Minibinder design against an alphaproteobacterial gamma-glutamylcyclotransferase

The target is gamma-glutamylcyclotransferase from Alphaproteobacteria: MARSEVGDGLQSAMPSIWQHAHDLEVQYPNHSDWSLSDFALCARSWLQHLWRTHLMTFHYFAYGSNMLPARLINRCRSAKLLGTGIARDFRLDFTKQSKDGSGKAALRAAPGAHVPGVIFEVDLAERSTLDQHEGFGYRREDAFVVEDSVPGSTRMTNTYLATLSDPQVKPFDWYLATVIAGAMFHKMDDAHVAALRGIAFIEDTDKERKTRAAAIAAMYAHGIDDYRTLLEWPR

The starting binder is an 80-residue minibinder: MTEEERKERLKKLLRELFEKNKDELKDPDSFVKVMRKFILRNFGIELKDAEEFVRYTEVNEEFREALFEVFDELIEEGKR

A model of the two together, with the target as the first chain:
Amino acid sequence: MARSEVGDGLQSAMPSIWQHAHDLEVQYPNHSDWSLSDFALCARSWLQHLWRTHLMTFHYFAYGSNMLPARLINRCRSAKLLGTGIARDFRLDFTKQSKDGSGKAALRAAPGAHVPGVIFEVDLAERSTLDQHEGFGYRREDAFVVEDSVPGSTRMTNTYLATLSDPQVKPFDWYLATVIAGAMFHKMDDAHVAALRGIAFIEDTDKERKTRAAAIAAMYAHGIDDYRTLLEWPR
Amino acid sequence: MTEEERKERLKKLLRELFEKNKDELKDPDSFVKVMRKFILRNFGIELKDAEEFVRYTEVNEEFREALFEVFDELIEEGKR
Repeated sequence: MARSEVGDGLQSAMPSIWQHAHDLEVQYPNHSDWSLSDFALCARSWLQHLWRTHLMTFHYFAYGSNMLPARLINRCRSAKLLGTGIARDFRLDFTKQSKDGSGKAALRAAPGAHVPGVIFEVDLAERSTLDQHEGFGYRREDAFVVEDSVPGSTRMTNTYLATLSDPQVKPFDWYLATVIAGAMFHKMDDAHVAALRGIAFIEDTDKERKTRAAAIAAMYAHGIDDYRTLLEWPR
Repeated sequence: MTEEERKERLKKLLRELFEKNKDELKDPDSFVKVMRKFILRNFGIELKDAEEFVRYTEVNEEFREALFEVFDELIEEGKR
């Protein structure tokens, strides 16, 4: 016989309240004493106990600059690469409005389209840190379903969806290069890499910008000495 | 639909679920089984085991808030 839904590790954490209700059921089968209040108390206590002791990670779907592992790990030390994924019925643009005047990656609803990305596992304790790095103009979606690398398999992820958009903004050169570096590192389809290379960008003239320096360092960690070589510069 | 309207709709669905399945909801196995079916039916998310269900309840803030508000309401109603 197969194991129960809860499994050995989760069963060992059964709260005494549910054990008491179980004992009453054995003693008085099909009796009406068990209330929704009893259930709610047991279930609430059980979940709170498990959160405290067992499950402390979330899965993060990255489709922009955080696809590059060194960039994400610098922000979230616990980040572990799980593989690639696909967001069905979305398209990618770079019109998320940012305080620095540039555009950042955004997923837009687009039936029939898809966007490749990367799935990381991250400690839940670092989720607020990741939220802060994504910043103003994104909202976190906690139940974003993507296809993972196993055919027919999906995975619930956290991701960041744009809430502020400006169709006139363009990504900075180093930002777009970071996205391309990630796509290449994960060996995403040639069509996706080609689409990224076709995105119009602007040169960031602020060579002292900290986010620029961090992106350059991340690309250097991946063997990219000069990010400008990843871009298709207008003549 | 607003976030508040979405949460109130979810709370109503959860309460109906628990009322309908009251006699079954007596241990963690039954709770997980009922909840996994509910989540698949209403959100299209297939949680493969209890561990994934527990993770879902921890990391999904909107769902967690609605669920725990329903728990708190049911507990309070039982204090009569």

All structures and binding outcomes here come from prediction, not from measurement.

The first mutant is T57S+E61D. In the starting binder, T57 touches target L47 and hydrogen-bonds to W51, while E61 forms salt bridges with target R127 and R140. Predicted affinity increases, and this mutant becomes the template, the design on which further changes are made. The hydrogen bond and salt bridges survive, and binder V54 gains a backbone hydrogen bond to target W51. Shorter side chains may let the binder settle closer, though neither change is tested alone.

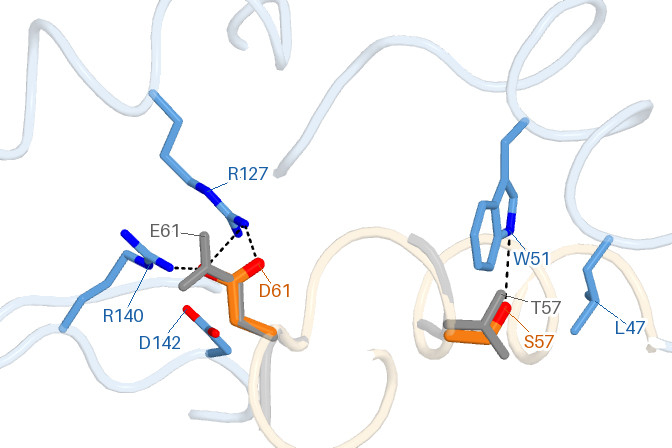
T57S+E61D beside target L47, W51, R127, R140 and D142, with old side chains gray, new ones orange and target residues blue. Only one of the repeated predictions is pictured each time, with dashes for its possible hydrogen bonds; a bond that most other predictions lack is treated as absent in the text.

In E51D+L67Y, the original glutamate rests against target L10 and the leucine grazes target L47. The calculation disfavors the pair. Y67 packs against L47, but D51 has no stable partner, and binder V54 loses target L50 and its bond to W51. The larger ring may disturb neighboring packing.

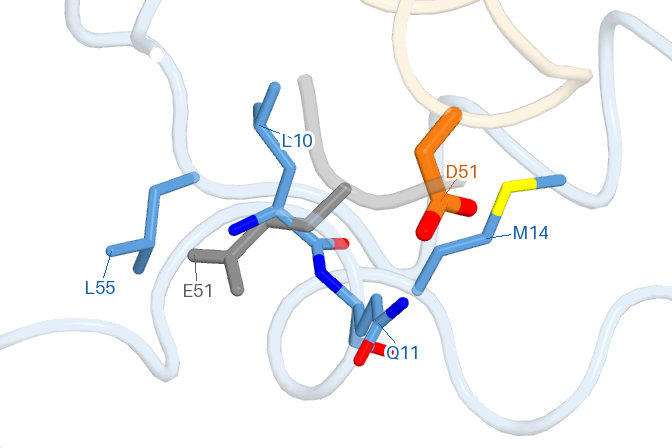
E51D with target L10, Q11, M14 and L55.

V59T replaces a valine that lies against target F58 and L124 and makes a backbone hydrogen bond to R127. Predicted affinity decreases. Threonine has nearly the same shape and keeps these contacts, so the likely cost is placing a hydroxyl against hydrophobic side chains.

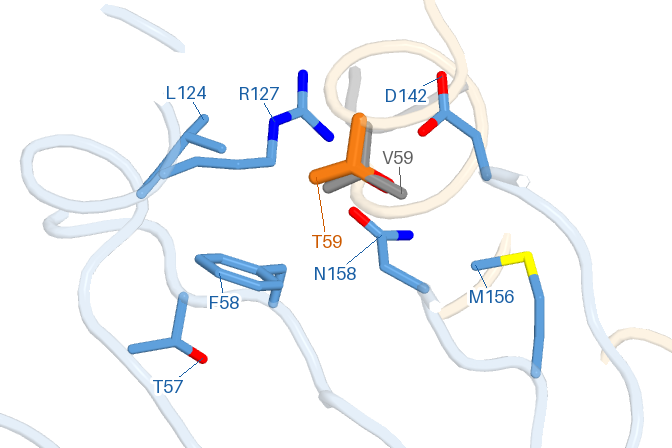
V59T with target F58, L124 and R127.

L25F+L74P alters a loop leucine that touches target F39 and makes a backbone hydrogen bond to W34, along with a helix 4 leucine that covers target L36 and A40. Predicted affinity falls sharply. The binder cannot be placed reliably, leaving its new contacts unknown. Proline may break the helix, or phenylalanine may crowd the loop.

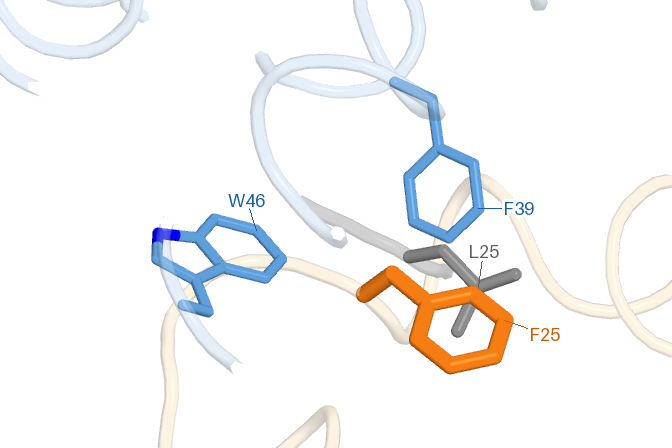
L25F with target F39 and W46.

Before N60D+D61A, binder N60 touches target D142, and D61 pairs with target R127 and R140. This mutant is disfavored by the calculation. Neither new residue holds a contact, and binder V59 loses target F58 and R127. Alanine cannot form the salt bridges, and D60 may be repelled by the target's D142.

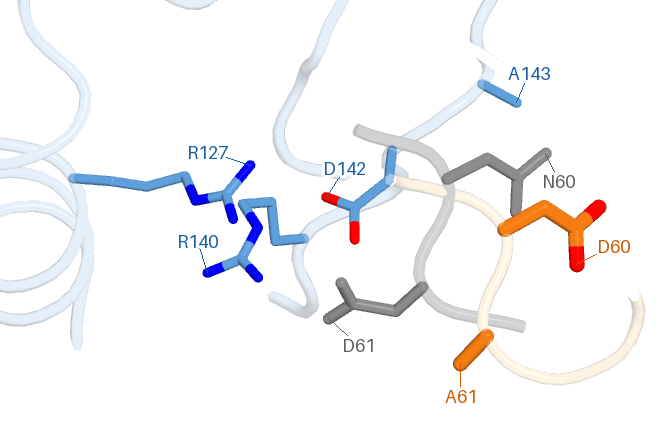
N60D+D61A with target R127, R140, D142 and A143.

K26L+I75W changes a loop lysine lying on target W34 and a helix 4 isoleucine that meets target A40, L41 and R44. The result is a decrease in predicted affinity. L26 adds target H31 and F39, but W75 trades A40 and R44 for S37, and binder F31 loses target L47. The added hydrophobic surface apparently does not make up for the disturbed fit.

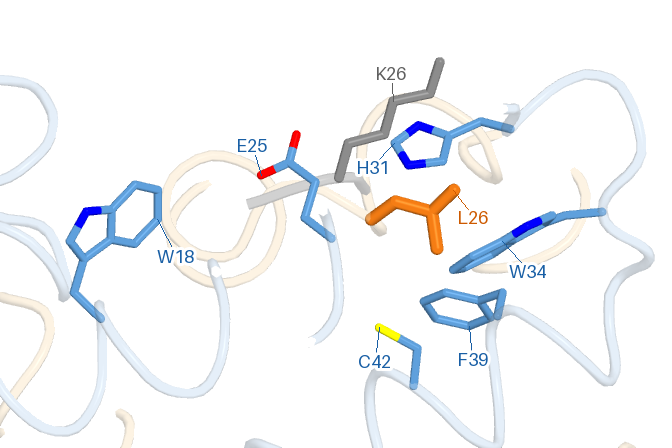
K26L with target E25, H31, W34 and F39.

In K33Q+E51D+R55H+I75N, the lysine has no steady partner, E51 touches target L10, R55 meets target H59 and the T57 backbone, and I75 covers target A40, L41 and R44. The calculation strongly disfavors the set. D51 moves to target S16, I17 and W18, H55 keeps the backbone bond, and Q33 stays free. N75 exchanges its packing for a hydrogen bond to target S37. Lost hydrophobic contact and rearrangement around target W18 could both contribute.

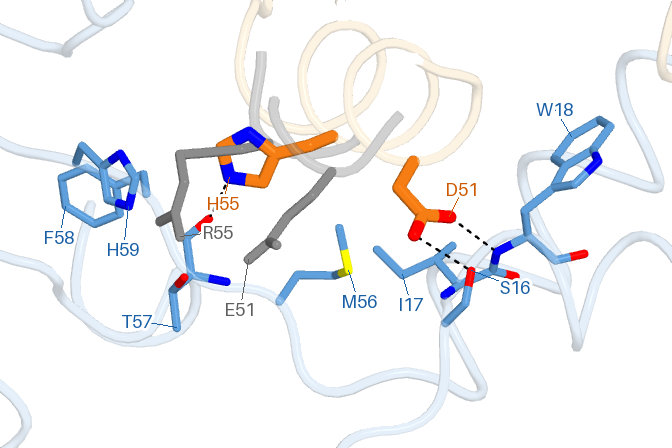
E51D+R55H with target S16, I17, W18, M56, T57 and H59.

E58P+V59Q acts on the end of helix 3, where E58 touches target W51 and L124, and V59 sits on target F58 and L124. Predicted affinity goes down. P58 keeps W51 and Q59 hydrogen-bonds to target R127 and N158, but binder D61 loses its salt bridge to R127. The new bonds seem a poor exchange for that bridge and the valine's packing, and proline may strain the helix.

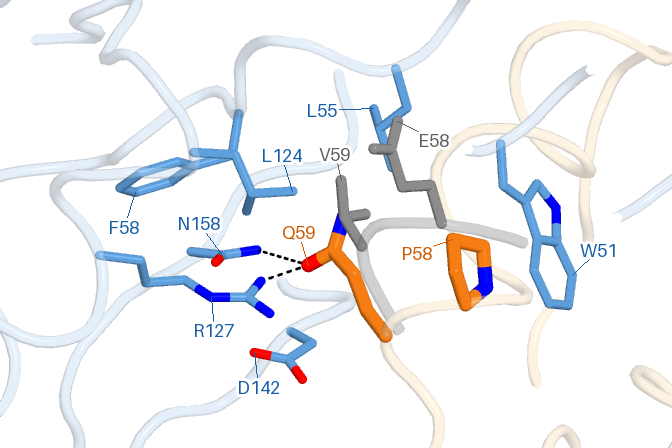
E58P+V59Q with target W51, F58, L124, R127 and N158.

V59I+D61E enlarges both the valine on target F58 and L124 and the aspartate paired with target R127 and R140. The mutant is computed to be less favorable than the template. E61 keeps the salt bridges, while I59 loses L124. With the chemistry conserved, this suggests that the patch suits compact side chains.

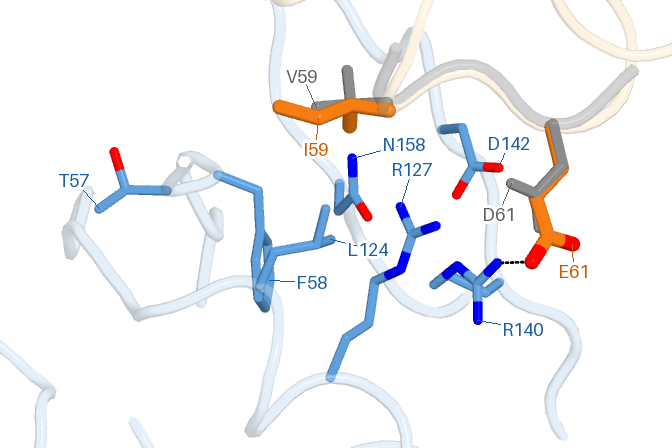
V59I+D61E with target F58, L124, R127, R140 and D142.

K26G+P28I+Y56F+F71Y spans the interface: K26 touches target W34, P28 target W18 and W46, Y56 target M156, and F71 target F39, A40, A43 and R44. Predicted affinity decreases. Both new aromatics keep their partners and G26 makes a backbone hydrogen bond to target W18, but I28 loses that tryptophan. Binder F31 and V32 also lose packing, so the trouble may lie around the start of helix 2.

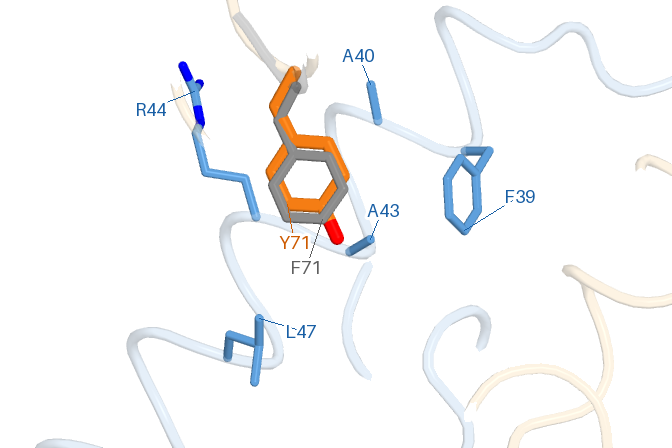
F71Y with target F39, A40, A43, R44 and L47.

L25K+D29N+D72L+G78S replaces the leucine on target W34 and F39, the D72 that pairs with target R44, and D29 and G78, which only brush target Q11 and S37 respectively. A large decrease in predicted affinity follows. S78 hydrogen-bonds to S37, but K25 merely grazes target H31, and N29 and L72 hold nothing. Losing the leucine's packing and the salt bridge together is a plausible cause.

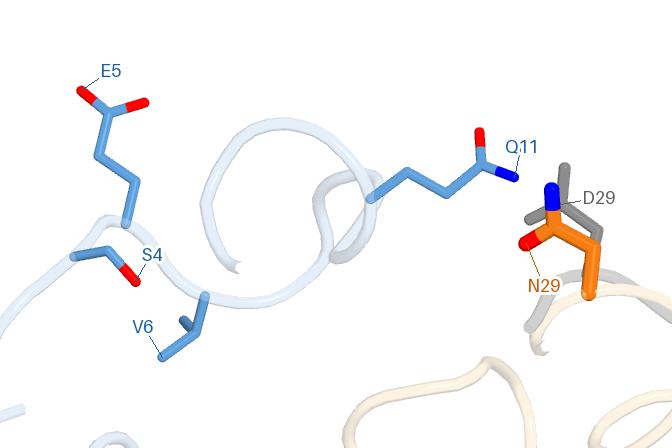
D29N with target S4, E5, V6 and Q11.

E51P+E58S removes two helix 3 glutamates, the first touching target L10 and the second target W51 and L124. The calculation favors this mutant, which becomes the template. P51 lies against target L10 and Q11, and S58 against W51 and M56. Uncharged residues may suit these largely hydrophobic surfaces, and proline is usually easier to accommodate near the start of a helix.

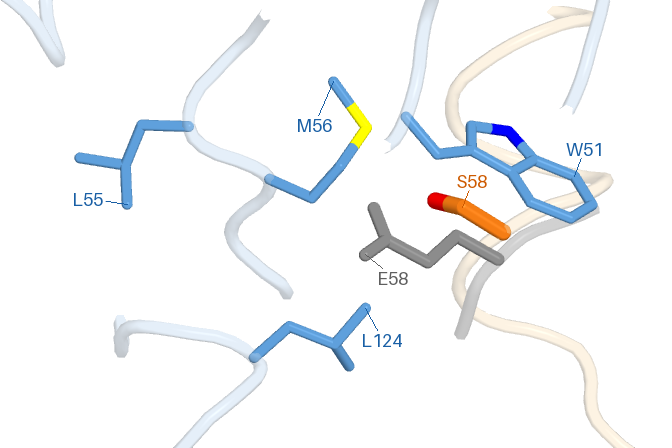
E58S with target W51, L55, M56 and L124.

L25W+V54W puts tryptophans in place of the leucine at target W34 and F39 and a valine that touches target L10, M14 and L50, with a backbone bond to W51. Predicted affinity drops steeply. W25 retains only F39 and W54 only L50, and both backbone hydrogen bonds disappear. The rings are probably too bulky for one or both sites.

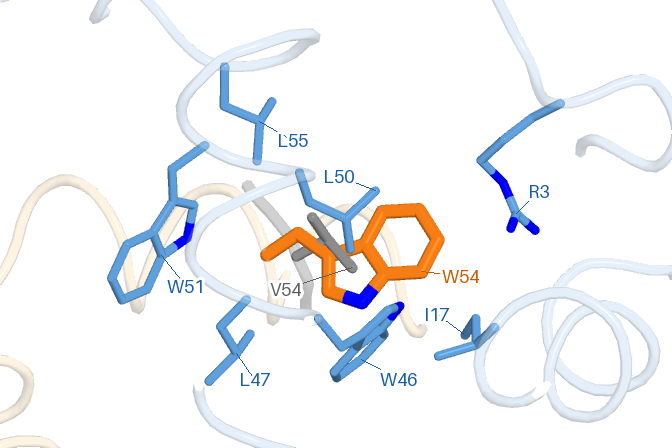
V54W with target W46, L47, L50, W51 and L55.

In V59E+F68L+F71L+L74I, the valine contacts target F58 and R127. On helix 4, F68 covers target R44, L47, Q48 and W51, F71 covers F39, A40, A43 and R44, and L74 meets L36 and A40. The mutant is heavily disfavored by the calculation. The binder shifts, E59 has no lasting contact, and the new leucines miss target F39, L47 and Q48, although I74 keeps its partners. Leucine seems too small to replace the rings, and a charge at 59 may add to the cost.

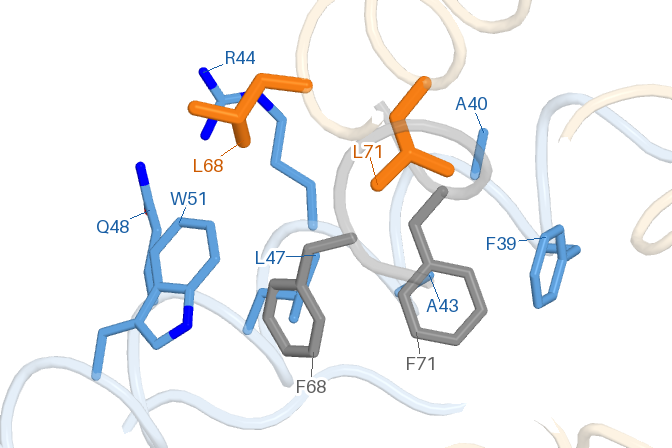
F68L+F71L with target F39, A43, R44, L47, Q48 and W51.

V34I+P51E+R55Y+S58N changes a valine with no stable target contact, the proline on target L10 and Q11, the arginine on target T57 and H59, and the serine on target W51 and M56. Predicted affinity increases, and all four changes enter the template. Y55 packs against target F58 and M156 and hydrogen-bonds to the H59 backbone, while N58 keeps W51 and bonds to the backbone of target L55. I34 and E51 make little or no contact, so Y55 and N58 are the likelier contributors, though neither is isolated.

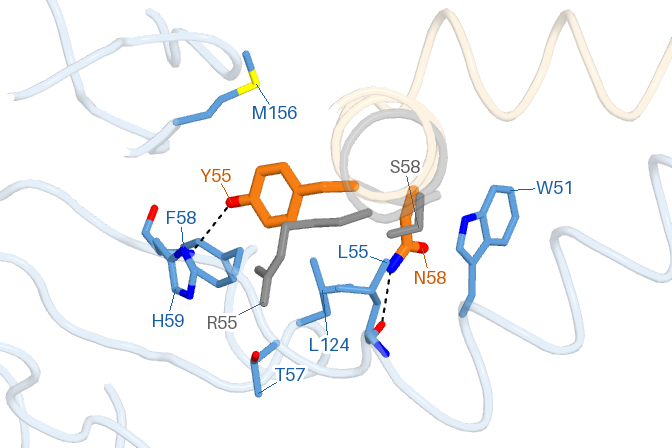
R55Y+S58N with target W51, L55, F58, H59 and M156.

F43L changes a helix 2 residue that has no steady contact with the target. It is favored by the calculation and joins the template. L43 has no partner either, but binder K26 gains a salt bridge to target E25 and Y55 reaches target L55, while V54 loses target L47. Direct contacts do not explain the result; the binder may repack internally.

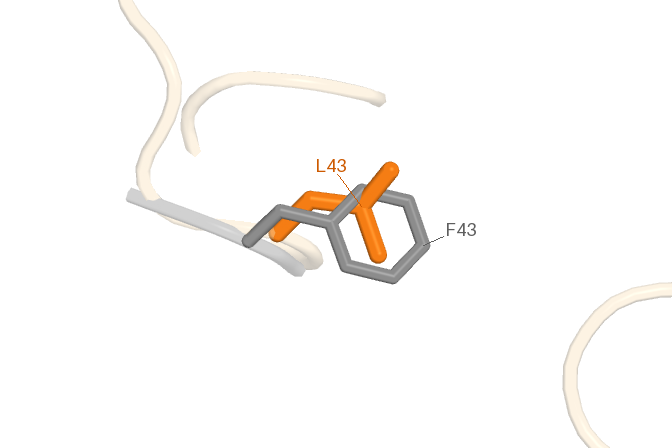
F43L, with no target residue near enough to draw.

R36L+V54S replaces an arginine paired with target E5 and a valine resting on target L50 and L55. Predicted affinity decreases greatly. L36 finds no partner, S54 keeps only the backbone bond to target W51, and binder D29 loses target S4. The missing salt bridge and hydrophobic packing could each be responsible.

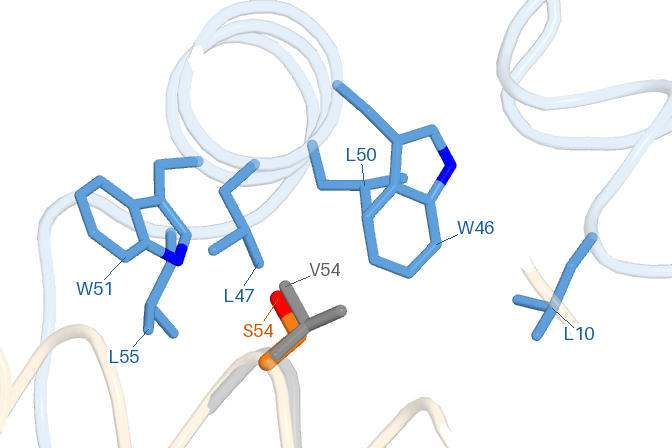
V54S with target L47, L50, W51 and L55.

The best design carries V34I+F43L+R55Y+T57S+E58N+E61D, with position 51 back at glutamate. Its interface is confidently modelled, and its predicted affinity is far above that of the starting binder. Its sequence is: MTEEERKERLKKLLRELFEKNKDELKDPDSFVKIMRKFILRNLGIELKDAEEFVYYSNVNDEFREALFEVFDELIEEGKR

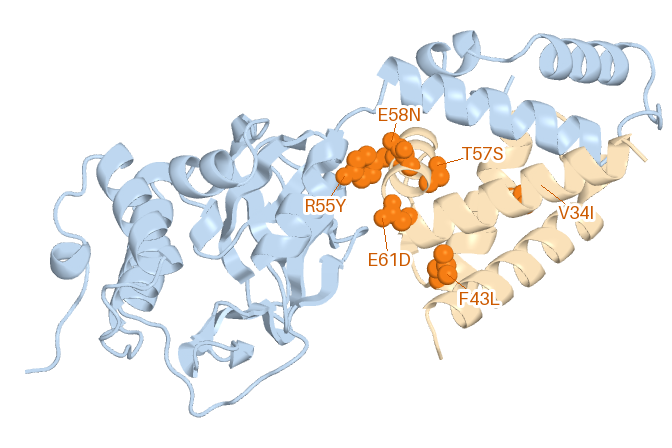
The whole final complex, with the target pale blue, the binder pale orange and side chains that differ from the start as orange spheres.

The predictions favor a binder that covers the target's helical surface from L36 to W51 with closely fitted hydrophobic side chains: phenylalanines at binder positions 31, 68 and 71, and aliphatic residues at 25, 54, 74 and 75, with P28 against target W18 and W46. Helix 3 does best with a tyrosine at 55 and an asparagine at 58, which both pack and hydrogen-bond to the target backbone, along with serine at 57 and valine at 59. Complementary charges surround this core: binder D61 faces target R127 and R140, D72 faces target R44, R36 faces target E5, and K26 faces target E25. Away from the interface, leucine is favored over phenylalanine at binder position 43.

The predictions disfavor mutants that put large aromatics at binder positions 25, 54 or 75, shrink the rings at 68 and 71, make hydrophobic contact residues polar, remove salt bridges, or place proline at 58 or 74. Only V59T and F43L are tested alone, so the other preferences are inferred from combined changes.